# A nanobody against a plant dynein light chain

The target was a dynein light chain from a flowering plant (Mesangiospermae). Its site was a helical surface and an adjoining loop, with hydrophobic side chains bordered by several positive charges.

Target sequence: MEEKDRRLARRPPLRRTRSASAPAPAIDELHLAAIAAGLNIRPRSADMAPAMQEKAFRFARRIVDSAGDRRPSPTQIALALKKEFDSSYGLAWHCVVGKSFGSFLTHSPGGFVYFSLDGLSLLLFKTEVRPVAAK

Starting nanobody (VHH): QVQLQESGGGLVQPGGSLRLSCAASGFTLGRYNMRWYRQAPGEEREFVAFIFENDVLINYADSVKGRFTISRDNGKNTLYLQMNSLKPEDTAVYFCVAHHYNEPPSWGQGTQVTVSS

Co-folded model of the target and the binder:
Amino acid sequence: MEEKDRRLARRPPLRRTRSASAPAPAIDELHLAAIAAGLNIRPRSADMAPAMQEKAFRFARRIVDSAGDRRPSPTQIALALKKEFDSSYGLAWHCVVGKSFGSFLTHSPGGFVYFSLDGLSLLLFKTEVRPVAAK
Amino acid sequence: QVQLQESGGGLVQPGGSLRLSCAASGFTLGRYNMRWYRQAPGEEREFVAFIFENDVLINYADSVKGRFTISRDNGKNTLYLQMNSLKPEDTAVYFCVAHHYNEPPSWGQGTQVTVSS
Repeated sequence: MEEKDRRLARRPPLRRTRSASAPAPAIDELHLAAIAAGLNIRPRSADMAPAMQEKAFRFARRIVDSAGDRRPSPTQIALALKKEFDSSYGLAWHCVVGKSFGSFLTHSPGGFVYFSLDGLSLLLFKTEVRPVAAK
Repeated sequence: QVQLQESGGGLVQPGGSLRLSCAASGFTLGRYNMRWYRQAPGEEREFVAFIFENDVLINYADSVKGRFTISRDNGKNTLYLQMNSLKPEDTAVYFCVAHHYNEPPSWGQGTQVTVSS
């Protein structure tokens, strides 16, 4: 039971399926689902634009697949993904990677995604903080 | 067109050091996965070192770990391999390889490193 469902407390799991009165999914939403499926990524929860989620999924896959026969550690994955998001979208992003963990957090609006990749859970989120220089 | 030119090879005594350079043109090196490979006479090419496109993930072959350092200078569009504590078994042609996701890798022509007494 190491992959317990780690739902973030913010969202009920409610996407209504294909009721006759429901609007069709947006093209970006369908595209994102196809991308995740093709990358063997399981989206869990998000407050993030589809294009940013796509970047997170593709970049995470690239980190894991690019290392050849040396698999990156969870810490290396977290650092690489966080650094890419800081560079692309500004400070400050945070990333937690592991097989099993509980979490609860507050994030900037539009700055949160939680997904699984190859038996790992990845939690990537933004806060409004400034870096503090180490003494 | 992706082009890679290695330099810095030569003859060196055991225990010595060399710094290989790989100048890139036709692309921005800092958006590529970069690798060094080597090939000794009569052997297949073997992996030496890897640096991921955003520099935070670096891997080495076990045979060179602790002795070799891969790095790049994006301002000069150049990849480096610092080779210290060289051994005769490091004798090989060293190749720079650039790989962008979903594209075939591009190889340089190679530079000879010879470690001999």

All structures and shifts in binding were computed, and none was measured. Numbering ran sequentially along each chain, without an antibody scheme.

The starting nanobody made most of its contacts through CDR2, with additions from CDR1, CDR3 and the framework. It served as the first baseline, the best design so far, on which each new design was built and against which it was compared.

## CDR3 and the CDR2 face

The first swap, H99K, replaced a CDR3 histidine that had no lasting contact with the target. Computed binding went down sharply, and the nanobody could not be placed reliably. The contacts did not explain this, though the histidine may have supported the loop's shape.

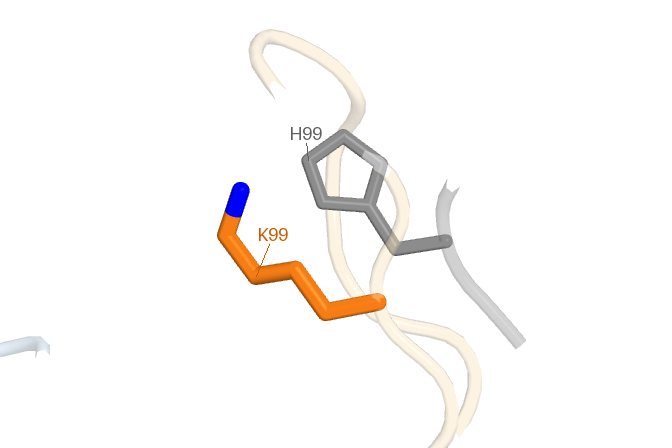
H99K, with no target residue near enough to draw; close-ups show old side chains in gray, new ones in orange and target residues in blue. Dashes in these pictures mark polar contacts in a single prediction; the text goes by what most predictions agree on, which may be fewer bonds.

F50Y, E53D, L57H and N59F came together in CDR2. Binder Phe50 had rested on target Ser66 and Ala67, Glu53 on target Phe59 and Arg62, Leu57 on target Pro72 and Gln76, and Asn59 on target Arg70. The set was predicted to diminish binding greatly. No dependable pose emerged, and no swap could be singled out.

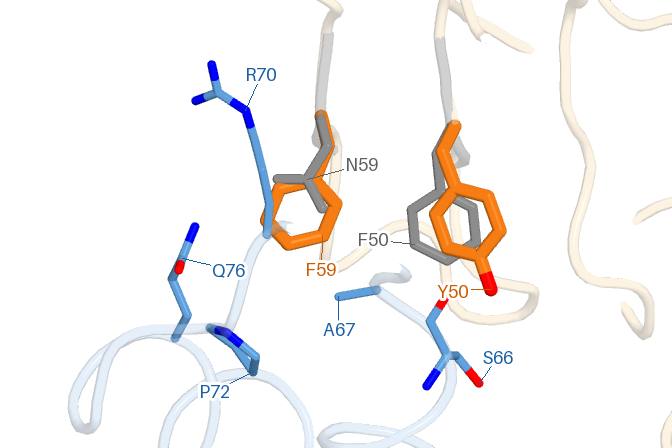
N59F and F50Y laid onto the baseline pose, with target Ser66, Ala67, Arg70, Pro72 and Gln76.

The next design combined R31T, D55A, L57I and H100R across the CDRs. Of the old residues, only Leu57 had consistently touched the target, at Pro72 and Gln76. Computed binding went down. The pose was uncertain, leaving the cause unresolved.

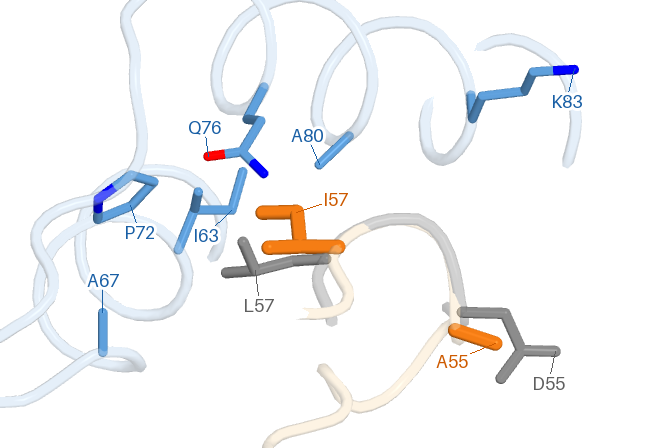
L57I and D55A, with target residues including Pro72, Gln76, Ala80 and Lys83.

Y101W enlarged the CDR3 aromatic that lay against target Arg62. This swap alone sent computed binding far down. New contacts could not be assigned, but the broader indole may have fitted poorly beside the arginine.

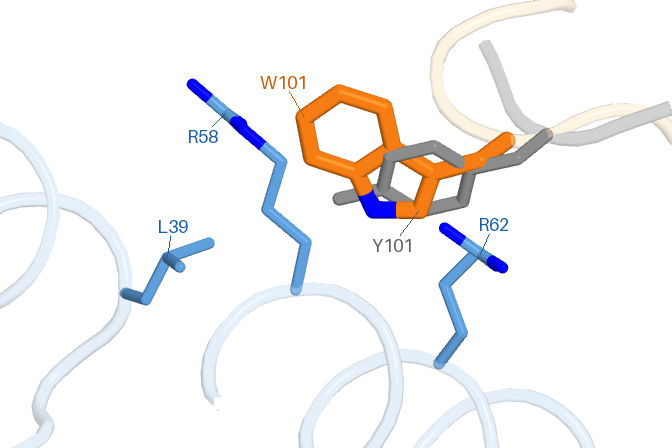
Y101W beside target Leu39, Arg58 and Arg62.

F50T, N54W, L57T and Y101E were applied together. Binder Asn54 had touched target Phe59 and hydrogen-bonded to Ala80 and Lys83, while binder Phe50, Leu57 and Tyr101 had covered target Ser66, Ala67, Pro72, Gln76 and Arg62. Predicted binding fell steeply, with no settled pose. Lost nonpolar packing and crowding by the tryptophan were both plausible causes.

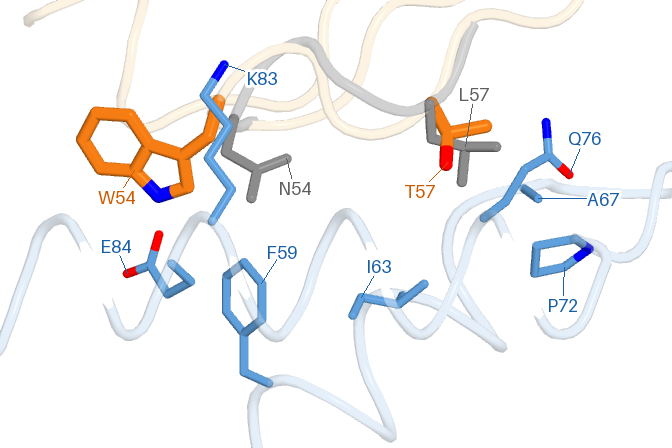
N54W and L57T overlaid on the baseline pose, near target Phe59, Pro72, Gln76 and Lys83.

N59E put an acid in place of the CDR2 asparagine that leaned on target Arg70. The swap was predicted to diminish binding severely. No trustworthy pose showed a salt bridge, suggesting that a nearby opposite charge was not enough to accommodate the longer side chain.

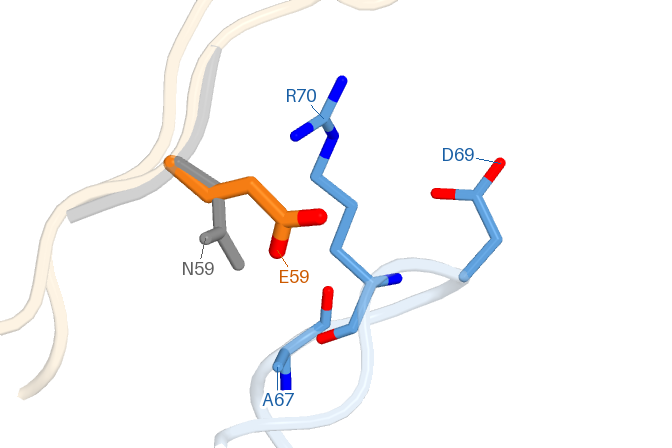
N59E laid onto the baseline pose, with target Ala67, Asp69 and Arg70.

Another design joined N59E to R35T, F52R and Y101D. Binder Arg35 had hydrogen-bonded to the backbone of target Ser66, and binder Phe52 had nestled among target Phe59, Arg62, Ile63 and Ser66, with binder Tyr101 also on Arg62. Computed binding went far down, and the complex was poorly defined. Burying a charge at position 52 was probably costly, although N59E had been damaging by itself.

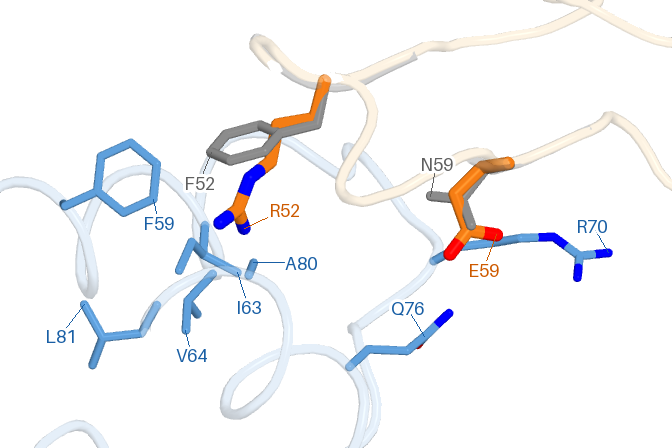
F52R and N59E overlaid on the baseline pose, near target Phe59, Ile63, Arg70 and Ala80.

## The CDR2 tip

E53R reversed the charge of the binder glutamate that touched target Phe59 and formed a salt bridge with Arg62. A large drop in computed binding followed. The model gave no firm placement, and the likely reason was the lost ion pair, perhaps compounded by repulsion between arginines.

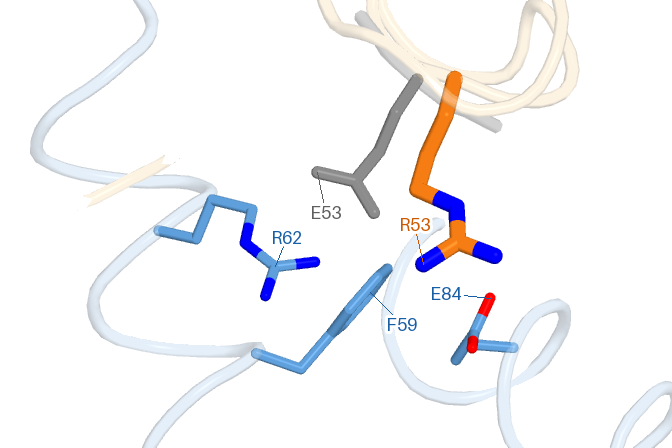
E53R with target Phe59, Arg62 and Glu84.

D55V exchanged a CDR2 aspartate without persistent target contacts for a branched, nonpolar residue. It was predicted to diminish binding heavily. The pose was unreliable and the contacts offered no explanation, but valine often suits tight turns less well than aspartate.

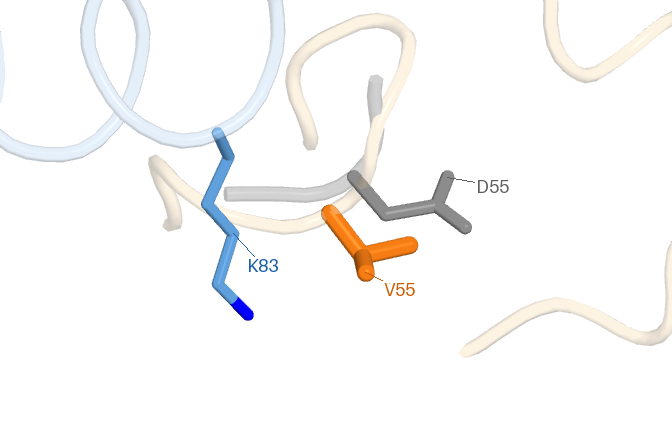
D55V next to target Lys83.

F52Y, E53Q, N59F and Y101R altered binder Phe52, Glu53 and Tyr101, all in contact with target Arg62, along with the asparagine on target Arg70. Computed binding dropped a long way, without a credible pose. Removing an acid while adding a base near Arg62 may have contributed.

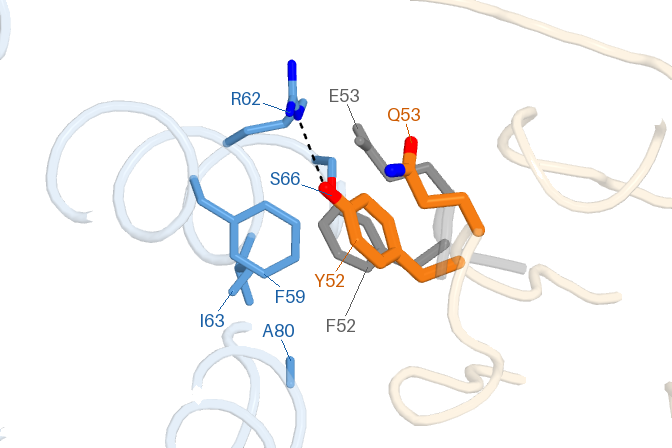
F52Y and E53Q among target Phe59, Arg62, Ile63, Ser66 and Ala80.

N54Y was tried alone. Binder Asn54 had lain against target Phe59, bonding through its side chain to the backbone of target Ala80 and through its own backbone to target Lys83. The swap greatly diminished predicted binding. No clear pose remained, and the bulky ring probably could not reproduce the small amide's hydrogen bond.

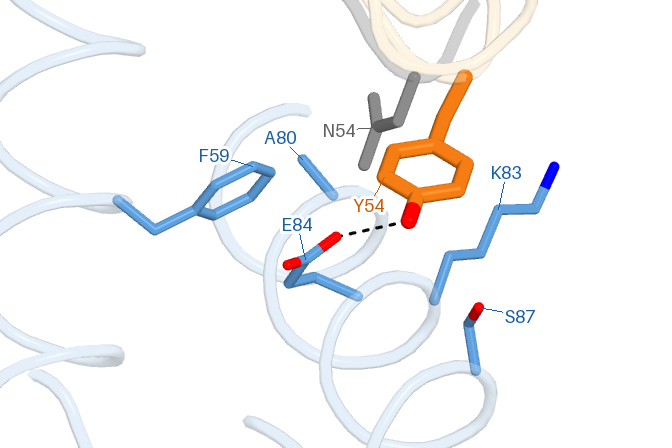
N54Y with target Phe59, Ala80, Lys83, Glu84 and Ser87.

E53T put a short, neutral side chain where the binder's glutamate had met target Phe59 and Arg62. Computed binding went down steeply, and the placement was uncertain. Since threonine brought no repulsion, losing the glutamate's charge and reach seemed sufficient to explain both this result and E53R.

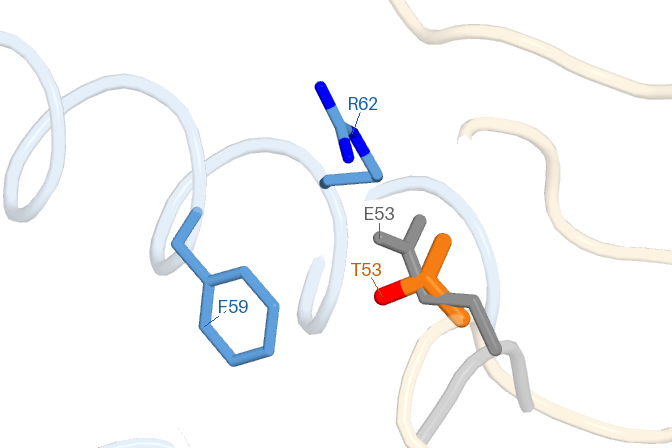
E53T facing target Phe59 and Arg62.

F52L, E53N, V56T and Y101F formed the next design. Binder Val56 had sat against target Leu79, Ala80 and Lys83, and the other old residues had surrounded target Arg62. Together the swaps were predicted to diminish binding drastically. New contacts could not be read, though the missing salt bridge was again a candidate cause.

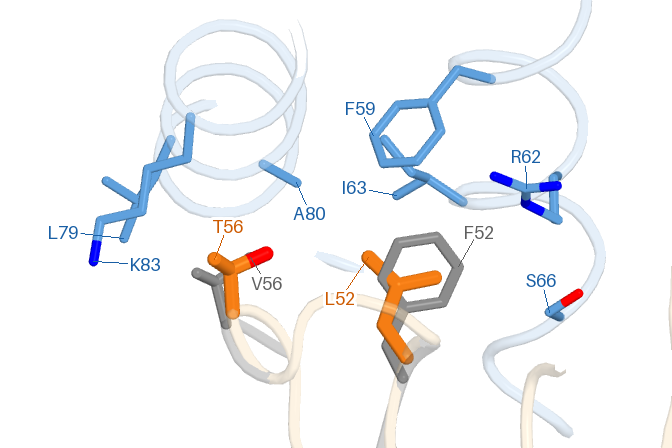
F52L and V56T near target Phe59, Ile63, Leu79, Ala80 and Lys83.

## CDR1 and the surroundings of target Arg62

G30S added a small polar side chain at a CDR1 position with no regular target contact. Computed binding went up, and this design became the baseline. Ser30 made no lasting contact either, but binder Glu53 now packed against target Arg62 as well as pairing with its charge. Serine may have acted indirectly, by restricting a flexible backbone.

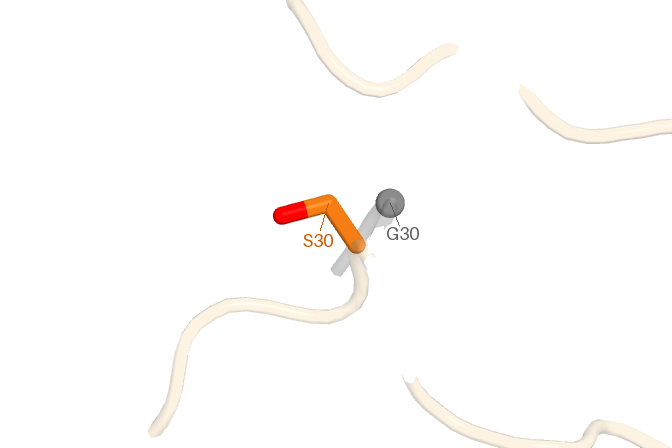
G30S, with no target residue close enough to show.

On the Ser30 baseline, E53G removed the side chain that lay on target Phe59 and paired with Arg62. Predicted binding fell sharply, leaving no well-defined complex. As with arginine and threonine here, loss of the salt bridge was the simplest reading.

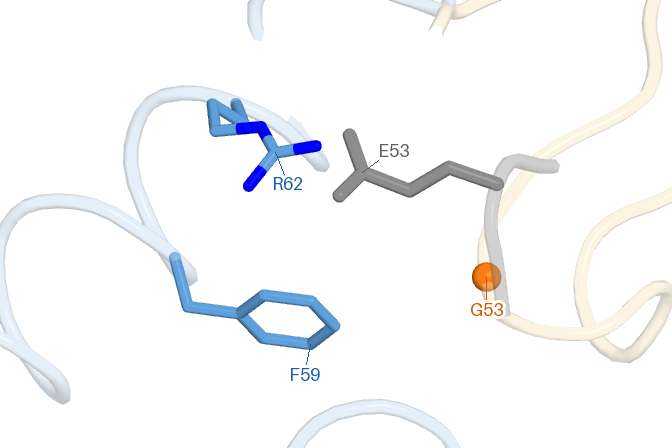
E53G with target Phe59 and Arg62.

R31S shortened a CDR1 arginine that, in this baseline, formed a salt bridge with target Glu84 while sitting near the like charge of target Arg62. The swap was predicted to diminish binding by a wide margin. The pose was doubtful, but the result suggested that the ion pair outweighed the repulsion.

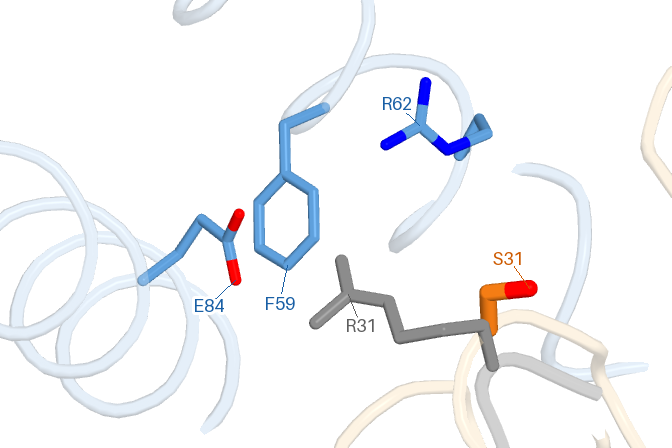
R31S near target Phe59, Arg62 and Glu84.

## The patch at target Ala80 and the flanks of CDR1

L29F, V56A, L57I and H100R were added to the Ser30 baseline. Binder Val56 had touched target Leu79, Ala80 and Lys83, and binder Leu57 had touched target Pro72 and Gln76. The binder's Leu29 and His100 had no stable target partners. The combination was predicted to boost binding, and all four swaps entered the baseline.

Ala56 kept target Leu79 and Ala80, Ile57 kept target Gln76, and Phe29 and Arg100 found no consistent partners. Binder Phe52 reached target Ala80, while target Lys83 gained a salt bridge with binder Asp55 and regained its bond to the backbone of binder Asn54. Binder Phe52 and Glu53 stopped packing against target Arg62, as did Asn54 against target Phe59. CDR2 may have reseated toward Ala80, but no single swap could be credited.

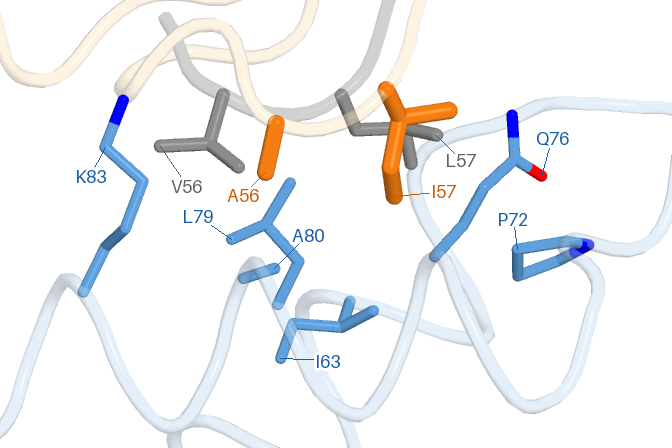
V56A and L57I with target Ile63, Pro72, Gln76, Leu79, Ala80 and Lys83.

M34F then replaced a CDR1 methionine that had no sustained contact with the target. Computed binding rose, and the swap was kept. Phe34 likewise stayed off the interface, but binder Ile57 now touched target Ala80 and binder Asn59 hydrogen-bonded to target Gln76, while Asp55 lost its salt bridge to target Lys83. This position usually faces a nanobody's core, so the ring may have adjusted the loops from beneath.

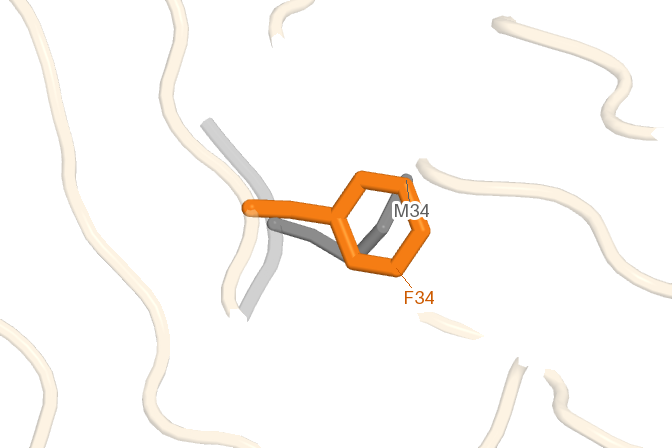
M34F, with no target residue within drawing range.

## The whole interface

The best design overall carried L29F, G30S, M34F, V56A, L57I and H100R. Its computed binding was far above that of the starting nanobody, and its interface was modelled with confidence.

Final sequence: QVQLQESGGGLVQPGGSLRLSCAASGFTFSRYNFRWYRQAPGEEREFVAFIFENDAIINYADSVKGRFTISRDNGKNTLYLQMNSLKPEDTAVYFCVAHRYNEPPSWGQGTQVTVSS

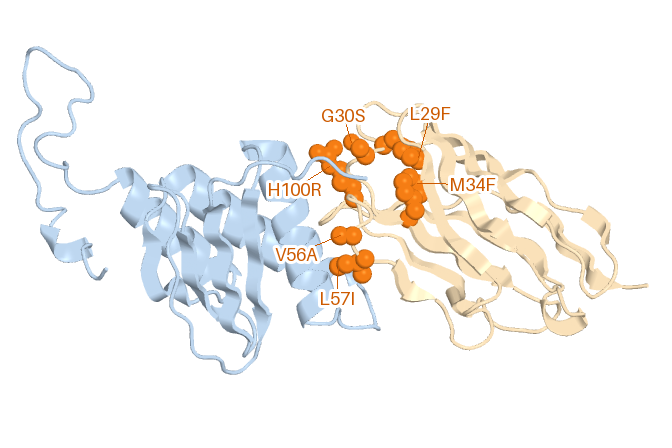
The final complex, with the target pale blue, the binder pale orange and side chains that differ from the start as orange spheres.

The predictions favored a nonpolar CDR2 center. Binder Phe50 covered target Ser66 and Ala67, and binder Phe52 covered target Phe59, Ile63, Ser66 and Ala80. Beside them, the binder's small Ala56 and aliphatic Ile57 met the target's Gln76, Leu79 and Ala80.

Around that center, single swaps supported glutamate at binder position 53 for target Arg62, arginine at 31 for target Glu84, asparagine at 54 for the target's Ala80 backbone, and asparagine at 59 for target Arg70 and Gln76. Tyrosine was preferred to tryptophan at 101, where it ended up touching target Arg62 and hydrogen-bonding to Asp65. Binder Asn33 and Arg35 bonded to target Ser66, and framework Tyr60 and Asp62 to target Arg70, though none was tested alone.

The predictions disfavored removing the binder's Glu53, placing a large ring at 54 or glutamate at 59, and the swaps H99K and D55V. They favored keeping the polar anchors and central aromatics while adjusting selected residues behind and beside them.